The starting point here is a 66-residue minibinder aimed at a replication-relaxation protein from Rathayibacter; the chain shown may be only one domain of it. Everything below, structures and outcomes alike, is computed rather than measured: the predictions come from a model's interface score, and nobody knows whether any of these designs really binds.

Target sequence: MSGRRRRTEAEPRPTEQEQAVLRFLLEQRYATSRQLARAARARYGSDRSAARQTNRLLQKLGSIGLLHVLPRTVGGQARGSSAGIWTITNRGARLAGNGGADSEQRKKRYRRDQDPSLTFLEHTLAISELRVQLAELEDTRSLKIESITPEPACWRPYLGSAGQRIFLKPDLAVITSTLDGYEDHWFLEVDLATENPARIVTKCRQYQHYRGSGLEQRRTGLFPAVVWITPTTRRRDQLAHRITSETDLDDQLFTVISLDEFQPLLRTGASDYNTRKDHPHD
Starting binder: MEVLVEKEIGNKEIILVKDDGRIYAFKLDLETGELTPLYVTSMSDEEFAEFKKEFLKSDDGEIYLI

Co-folded model of the target and the binder:
Amino acid sequence: MSGRRRRTEAEPRPTEQEQAVLRFLLEQRYATSRQLARAARARYGSDRSAARQTNRLLQKLGSIGLLHVLPRTVGGQARGSSAGIWTITNRGARLAGNGGADSEQRKKRYRRDQDPSLTFLEHTLAISELRVQLAELEDTRSLKIESITPEPACWRPYLGSAGQRIFLKPDLAVITSTLDGYEDHWFLEVDLATENPARIVTKCRQYQHYRGSGLEQRRTGLFPAVVWITPTTRRRDQLAHRITSETDLDDQLFTVISLDEFQPLLRTGASDYNTRKDHPHD
Amino acid sequence: MEVLVEKEIGNKEIILVKDDGRIYAFKLDLETGELTPLYVTSMSDEEFAEFKKEFLKSDDGEIYLI
Repeated sequence: MSGRRRRTEAEPRPTEQEQAVLRFLLEQRYATSRQLARAARARYGSDRSAARQTNRLLQKLGSIGLLHVLPRTVGGQARGSSAGIWTITNRGARLAGNGGADSEQRKKRYRRDQDPSLTFLEHTLAISELRVQLAELEDTRSLKIESITPEPACWRPYLGSAGQRIFLKPDLAVITSTLDGYEDHWFLEVDLATENPARIVTKCRQYQHYRGSGLEQRRTGLFPAVVWITPTTRRRDQLAHRITSETDLDDQLFTVISLDEFQPLLRTGASDYNTRKDHPHD
Repeated sequence: MEVLVEKEIGNKEIILVKDDGRIYAFKLDLETGELTPLYVTSMSDEEFAEFKKEFLKSDDGEIYLI
């Protein structure tokens, strides 16, 4: 032996698509293989190619310790028939964050959760589904997605009536632009039909208190439309009825939809969408 | 949700919040109302007590995850 050794080479940088997947999972915590393939669909020539190439990318990132697939016993019904549920590791989060100088200055940004509760996982995957649909909607070129702000960056602090600090916690904050020049602001709320409607009304009151503070309007000049997304039309109708029956709620602030109505809503805007529902074919 | 610490530093406020077993740190610009997340972590109560002690001694509000 010559008494020499090769210096360690620098680790290769993730590809553009690998970095996109890492950033998605850093922001959203969990997504299925199918969701990630749909989010990347425009990069490939077919649904099949998107699924195959995304699965290869996920397996690669998993093998080098940047991603983790949840055990098969976790996720139950949320997993779906052929989809793995992926999350980012601490090493992956540091690598994704090194694309921004602020992450290095803070030294440690992230510690991966233990196995999540089924409730947290189902809710998180439902938010990830909204982000996937936003990407699909933008791929149609009928709408531009100006920003998507996930938790906790989308949270809004304000002072309650007793002067206490309260955080309004939208599931997602989104800004879209239509081709005819309107900018729409959205606070999105995922409802999995697991909560008493009274709790939904309480959160609607929080949105109204926050609107009354004027803080959001000072930031942007307007107040976002608040959208509740439900799993079924039955739950949609239940919540919509409950909100309109509360005399202290401004029903022009809130829109309740089922998931299949999400893309039509964003294409048209909350005011126009509600008008079309009341007067179809006008 | 529980607000654990609020510390005003110049025109900003650093806020530590416990929610669903995780500690969030935010920077709030008191002029604009802009909220910037600084980090998220899980901590035991004992780990947090030590972290809070070091944070309150900090002049610039630097936050380190162990």

The binder lays four strands and some loop residues against the target. In the middle, its Tyr24, Phe26 and Leu35 cover the target's Pro152, Trp155, Pro157 and Phe167. On one side, the binder's Glu6 and Glu13 both pair with the target's Arg165, and its Asp19 pairs with Lys169. Around the rim the target is strongly basic. Each candidate below changes the current lead, which at first is this starting design.

Effect of V3P/L28Y/L35D/L38V on target engagement: in the lead, Val3 sits on the target's Arg165, Leu28 on Pro157, and Leu35 on Pro157 and Phe167, while Leu38 has no steady contact. The prediction is a large reduction relative to the current lead, which stays as it was. The model can't place this candidate reliably, so there are no new contacts to read. A likely contributor is L35D, which puts a charge where a greasy side chain met Pro157 and Phe167.

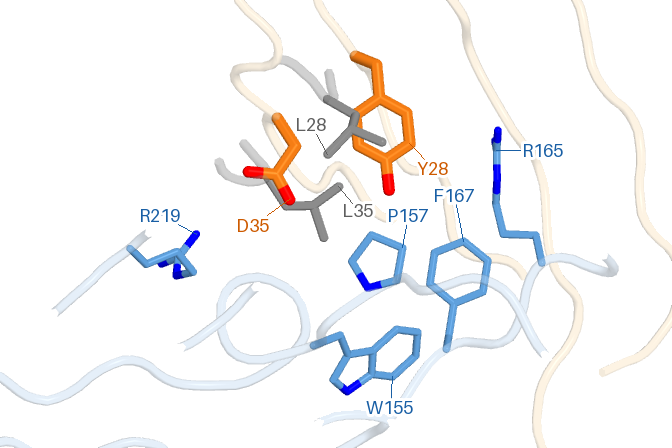
Close-up of L35D and L28Y, with old side chains in gray, new ones in orange, and the target's Trp155, Pro157, Arg165, Phe167 and Arg219 in blue. In every panel, a dashed line is a polar contact in that particular model; some don't hold up in repeat predictions, and the text doesn't count them.

Tried E13L/R22Q/E34Y/L65M. Glu13 pairs with the target's Arg165; Arg22 pairs with Asp113 and touches Phe120, but sits near the like-charged Arg29; Glu34 grazes Arg219; Leu65 rests on Lys108. Binding holds about steady, per model, and the lead is kept. Leu13 and Gln22 make only faint contacts, with Arg165 and Arg112, and Met65 just brushes Lys107 and Lys108. Tyr34, though, now lies against Arg219. Perhaps that contact offsets the lost charge pairs.

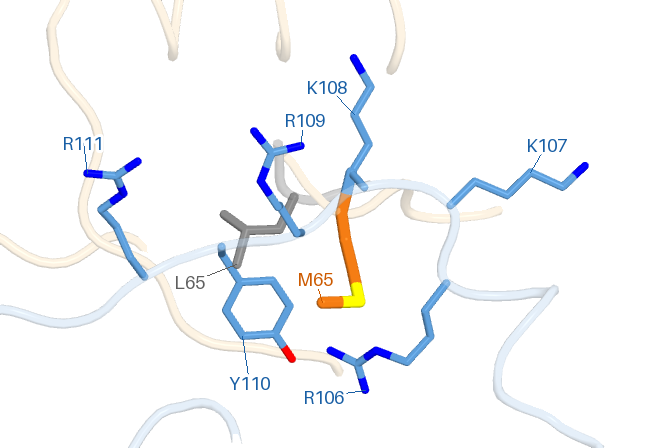
Close-up of L65M beside the target's Arg106, Lys107, Lys108, Arg109, Tyr110 and Arg111.

A change is made to the binder: D19G/R22L/Y39R/L65Y. Asp19 touches the target's Trp155 and pairs with Lys169, Arg22 is as described above, Tyr39 covers Arg109, and Leu65 rests on Lys108. The predicted outcome for binding is a steep decline, so the lead doesn't move. The binder also settles in a different pose. There, Gly19 hydrogen-bonds to Arg29 through its own backbone, Leu22 sits on Arg29, Arg39 grazes Ser103, and Tyr65 finds nothing steady. Losing the acid at 19 and adding a positive charge at 39 both look unhelpful against so basic a surface.

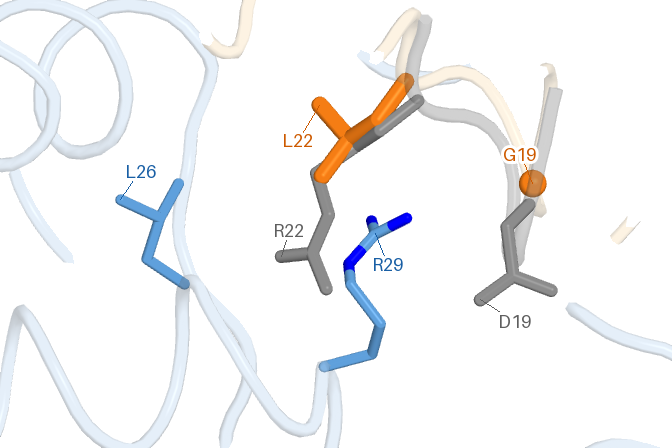
Close-up of R22L and D19G, the old binder laid onto the new pose, with the target's Leu26 and Arg29.

If Y24H/F26M/S42D/Y64F is applied to the binder, four spots change: Tyr24 on the target's Pro152 and Trp155, Phe26 on those two plus Phe167, Ser42 grazing Arg111 and Asp113, and Tyr64 on Lys107. Binding is predicted to go down, and the lead stands. His24 keeps only Trp155, Met26 keeps Trp155 and Phe167, Asp42 just brushes Arg111, and Phe64 has no steady contact. The loss of both contacts with Pro152 probably matters.

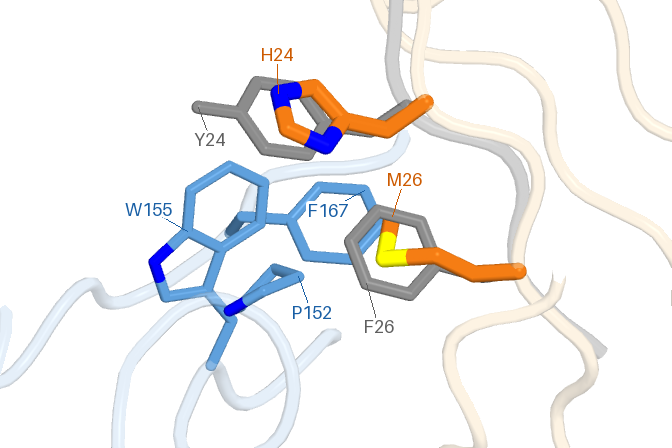
Close-up of F26M and Y24H beside the target's Pro152, Trp155 and Phe167.

Applied to the current lead, L28Y/G33Y/E34D alters one residue that sits on the target's Pro157 (Leu28) and two that only graze Arg219 (Gly33 and Glu34). The model says it favors binding, a clear step up, and this candidate becomes the current lead. The pose shifts a little. Tyr28 stays on Pro157, Tyr33 covers Leu215, Arg218 and Arg219 and hydrogen-bonds to Arg218, and Asp34 forms a salt bridge with Arg219. The likely reason is that an aromatic ring and a well-placed acid both suit this arginine-rich helix, though the substitutions weren't separated.

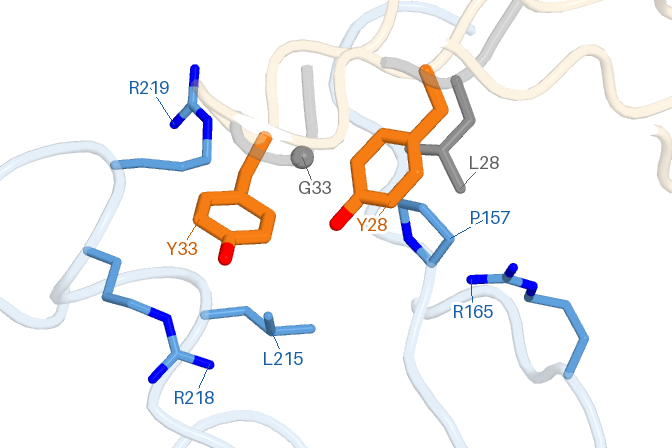
Close-up of G33Y and L28Y beside the target's Pro157, Arg165, Leu215, Arg218 and Arg219.

Effect of Y24A/Y28M/Y33R/E62P on target engagement: the three tyrosines hold the contacts just described, and Glu62 touches nothing steadily. The model predicts a large reduction relative to the current lead, which is retained. Ala24 loses the target altogether and Met28 only skims Pro157 and Arg165. Arg33 still reaches Leu215 and Arg219, and its side chain hydrogen-bonds to the backbone of Pro157, but it now sits near Arg165. Lost aromatic surface plus a like charge is a reasonable explanation.

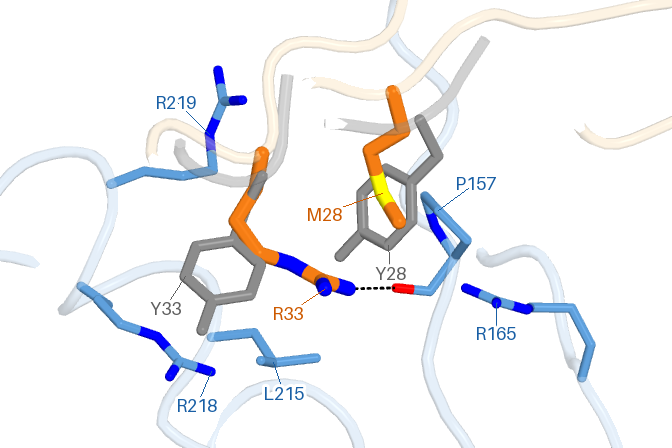
Close-up of Y33R and Y28M beside the target's Pro157, Arg165, Leu215, Arg218 and Arg219.

Tried E6R/D19N/F26R. Glu6 pairs with the target's Arg165, Asp19 pairs with Lys169 and touches Trp155, and Phe26 covers Pro152, Trp155 and Phe167. Binding drops sharply, per model, and the lead is unchanged. No trustworthy pose comes back, so the new contacts are unknown. E6R would set positive against positive, which probably hurts.

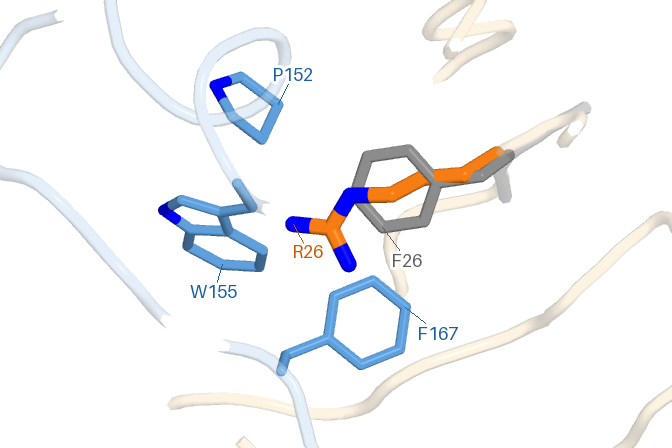
Close-up of F26R, laid onto the earlier design's pose, with the target's Pro152, Trp155 and Phe167.

A change is made to the binder: M1F/Y24E/F26Y/Y33F. Met1 touches the target's Trp155, Phe167 and Lys169; Tyr24 and Phe26 hold the central patch; Tyr33 sits on the Leu215, Arg218 and Arg219 helix. The predicted outcome for binding is a severe decline, and the lead carries on. Again the model gives no dependable placement. Y24E is the least conservative swap, trading an aromatic ring beside Trp155 for a charge, but nothing here isolates it.

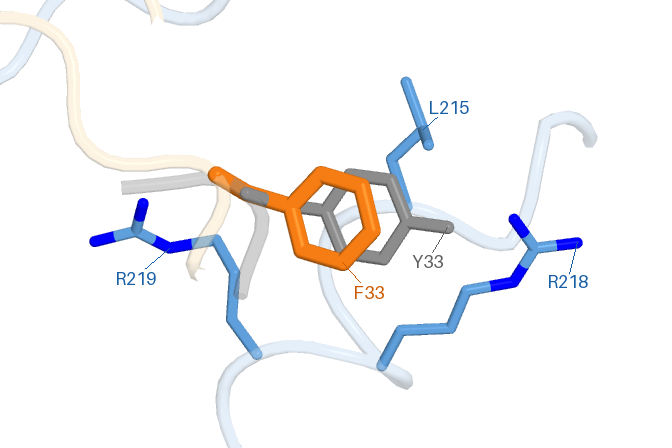
Close-up of Y33F beside the target's Leu215, Arg218 and Arg219.

If D19L/T41F/D59E/L65F is applied to the binder, Asp19 gives up its salt bridge with the target's Lys169; the other three positions have no steady contact in the lead. Binding is predicted to go up clearly, and this candidate becomes the current lead. Leu19 still lies against Trp155 and Lys169, Phe65 brushes Lys107, and positions 41 and 59 remain out of contact. The pose shifts slightly. Leucine may suit the side of Trp155, but the contacts don't fully explain the gain.

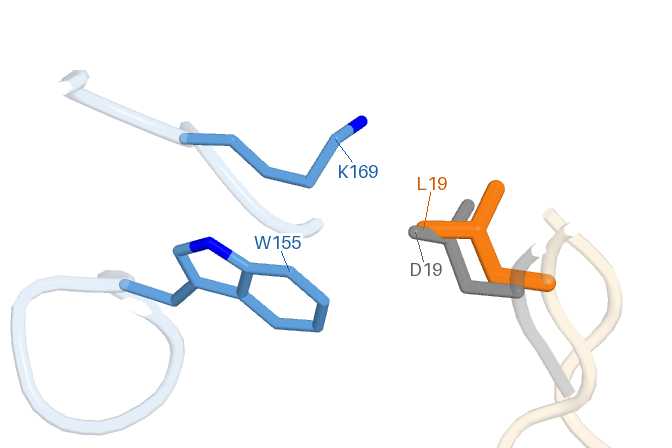
Close-up of D19L beside the target's Trp155 and Lys169.

Applied to the current lead, R22Y/Y24D/L35M/L38E changes Arg22, which sits near the target's Arg29 and Arg111; Tyr24, on Pro152 and Trp155; Leu35, on Trp155, Pro157 and Phe167; and Leu38, which grazes Lys108. The model says it strongly disfavors binding, so the lead stays. The pose can't be trusted, so no contacts can be compared. Y24D likely costs the most obvious contact, an aromatic ring against Trp155.

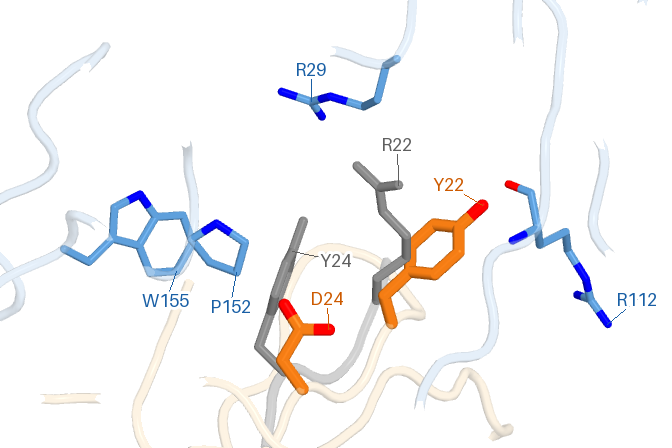
Close-up of R22Y and Y24D, laid onto the earlier design's pose, with the target's Arg29, Arg112, Pro152 and Trp155.

Effect of R22E/F41T/I66P on target engagement: Arg22 sits near two target arginines, while Phe41 and Ile66 have no steady contact. The prediction is a reduction relative to the current lead, which remains in place. None of the three new residues touches the target steadily, Glu22 included, so removing the like charge buys no visible salt bridge. The contacts don't explain the loss.

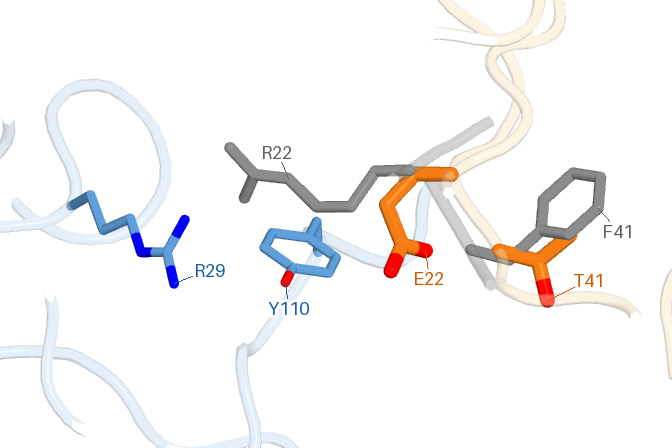
Close-up of R22E and F41T beside the target's Arg29 and Tyr110.

Tried L19D/R22E/S42T. Leu19 lies on the target's Trp155 and Lys169, Arg22 is near Arg29 and Arg111, and Ser42 is out of steady contact. Binding holds roughly steady, per model, and the lead is kept. Asp19 regains the salt bridge with Lys169 and still touches Trp155, Glu22 only grazes Tyr110, and Thr42 now rests on Arg109. A charge pair and a greasy contact may be near-equivalent at position 19.

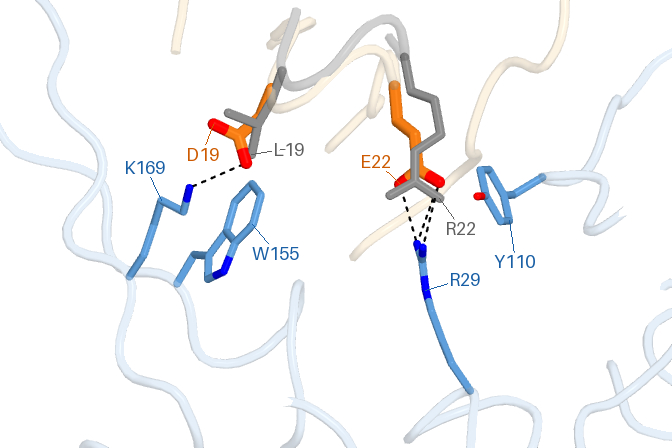
Close-up of R22E and L19D beside the target's Arg29, Tyr110, Trp155 and Lys169.

A change is made to the binder: F26P/L38M/F65R. Phe26 covers the target's Pro152, Trp155 and Phe167, while Leu38 and Phe65 lightly touch Lys108 and Lys107. The predicted outcome for binding is a marked decline, and the lead holds. No reliable pose emerges. Proline lacks the aromatic ring and fits poorly within a strand, so F26P is a plausible cause.

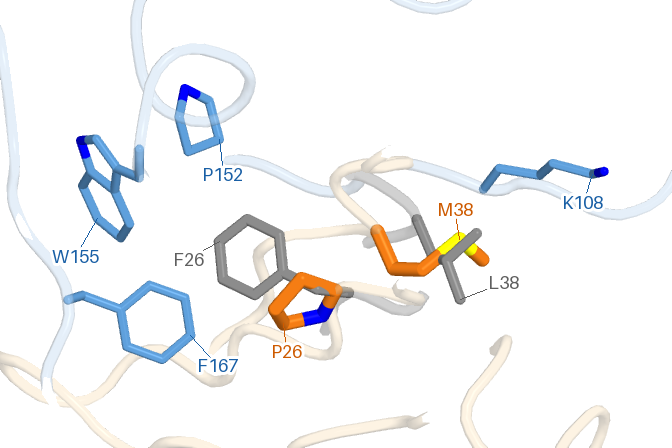
Close-up of F26P and L38M, laid onto the earlier design's pose, with the target's Lys108, Pro152, Trp155 and Phe167.

If E6Q/L35F/L38V/F41N is applied to the binder, it alters Glu6, paired with the target's Arg165; Leu35, on Trp155, Pro157 and Phe167; Leu38, grazing Lys108; and Phe41, out of contact. Binding is predicted to go down by a wide margin, and the lead stays. Gln6 keeps a hydrogen bond to Arg165 but not the charge pair, Phe35 touches the same three residues as before, and positions 38 and 41 have no steady contact. Tyr33 also loses its backbone hydrogen bond to Arg219. The weakened pairing at Arg165 may contribute.

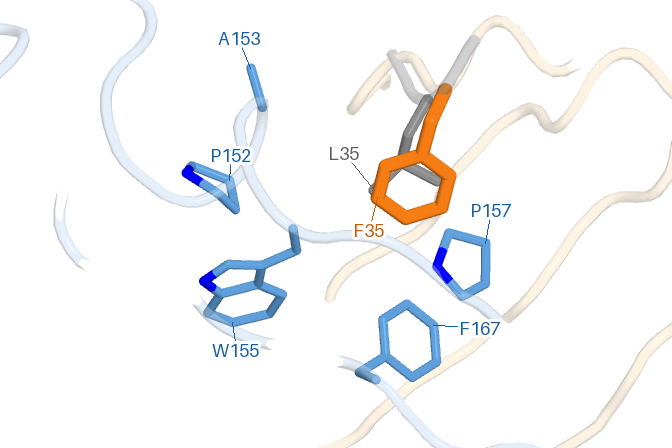
Close-up of L35F beside the target's Pro152, Ala153, Trp155, Pro157 and Phe167.

The overall best is therefore the D19L/T41F/D59E/L65F candidate, built on L28Y/G33Y/E34D, and it is predicted to be far better than the starting design.

Final binder: MEVLVEKEIGNKEIILVKLDGRIYAFKYDLETYDLTPLYVFSMSDEEFAEFKKEFLKSEDGEIYFI

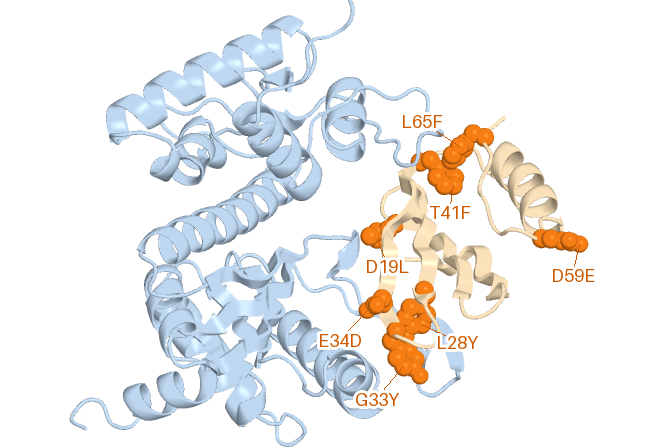
The whole final complex, with the target in pale blue, the binder in pale orange, and side chains that differ from the start as orange spheres.

So what does this target want? The predictions favor a greasy, aromatic center: Tyr24 and Phe26 over the target's Pro152 and Trp155, with Leu35 reaching Pro157 and Phe167. Every replacement tried at those three positions came in a losing candidate, even the similar F26Y and L35F, though always alongside other substitutions. Keep all three, and above all avoid putting charges there.

At the arginine-bearing helix, the predictions favor Tyr33 against Leu215, Arg218 and Arg219, with Asp34 pairing with Arg219. Arginine and phenylalanine at 33 both appeared in candidates that fared much worse. Tyr28 suits Pro157, though its own share of the gain is unknown.

For the target's Arg165, keep the acid at position 6; arginine and glutamine there both came with large predicted losses. Glu13 looks less critical, since E13L sat in a candidate that broke even. Position 19 seems to accept leucine or aspartate, while glycine and asparagine appeared only in losing sets.

Finally, don't expect easy gains from removing Arg22, despite its like-charged neighbors: no replacement tried there came out ahead. Leave Phe41 alone too, as both candidates that changed it lost ground for reasons the contacts don't show.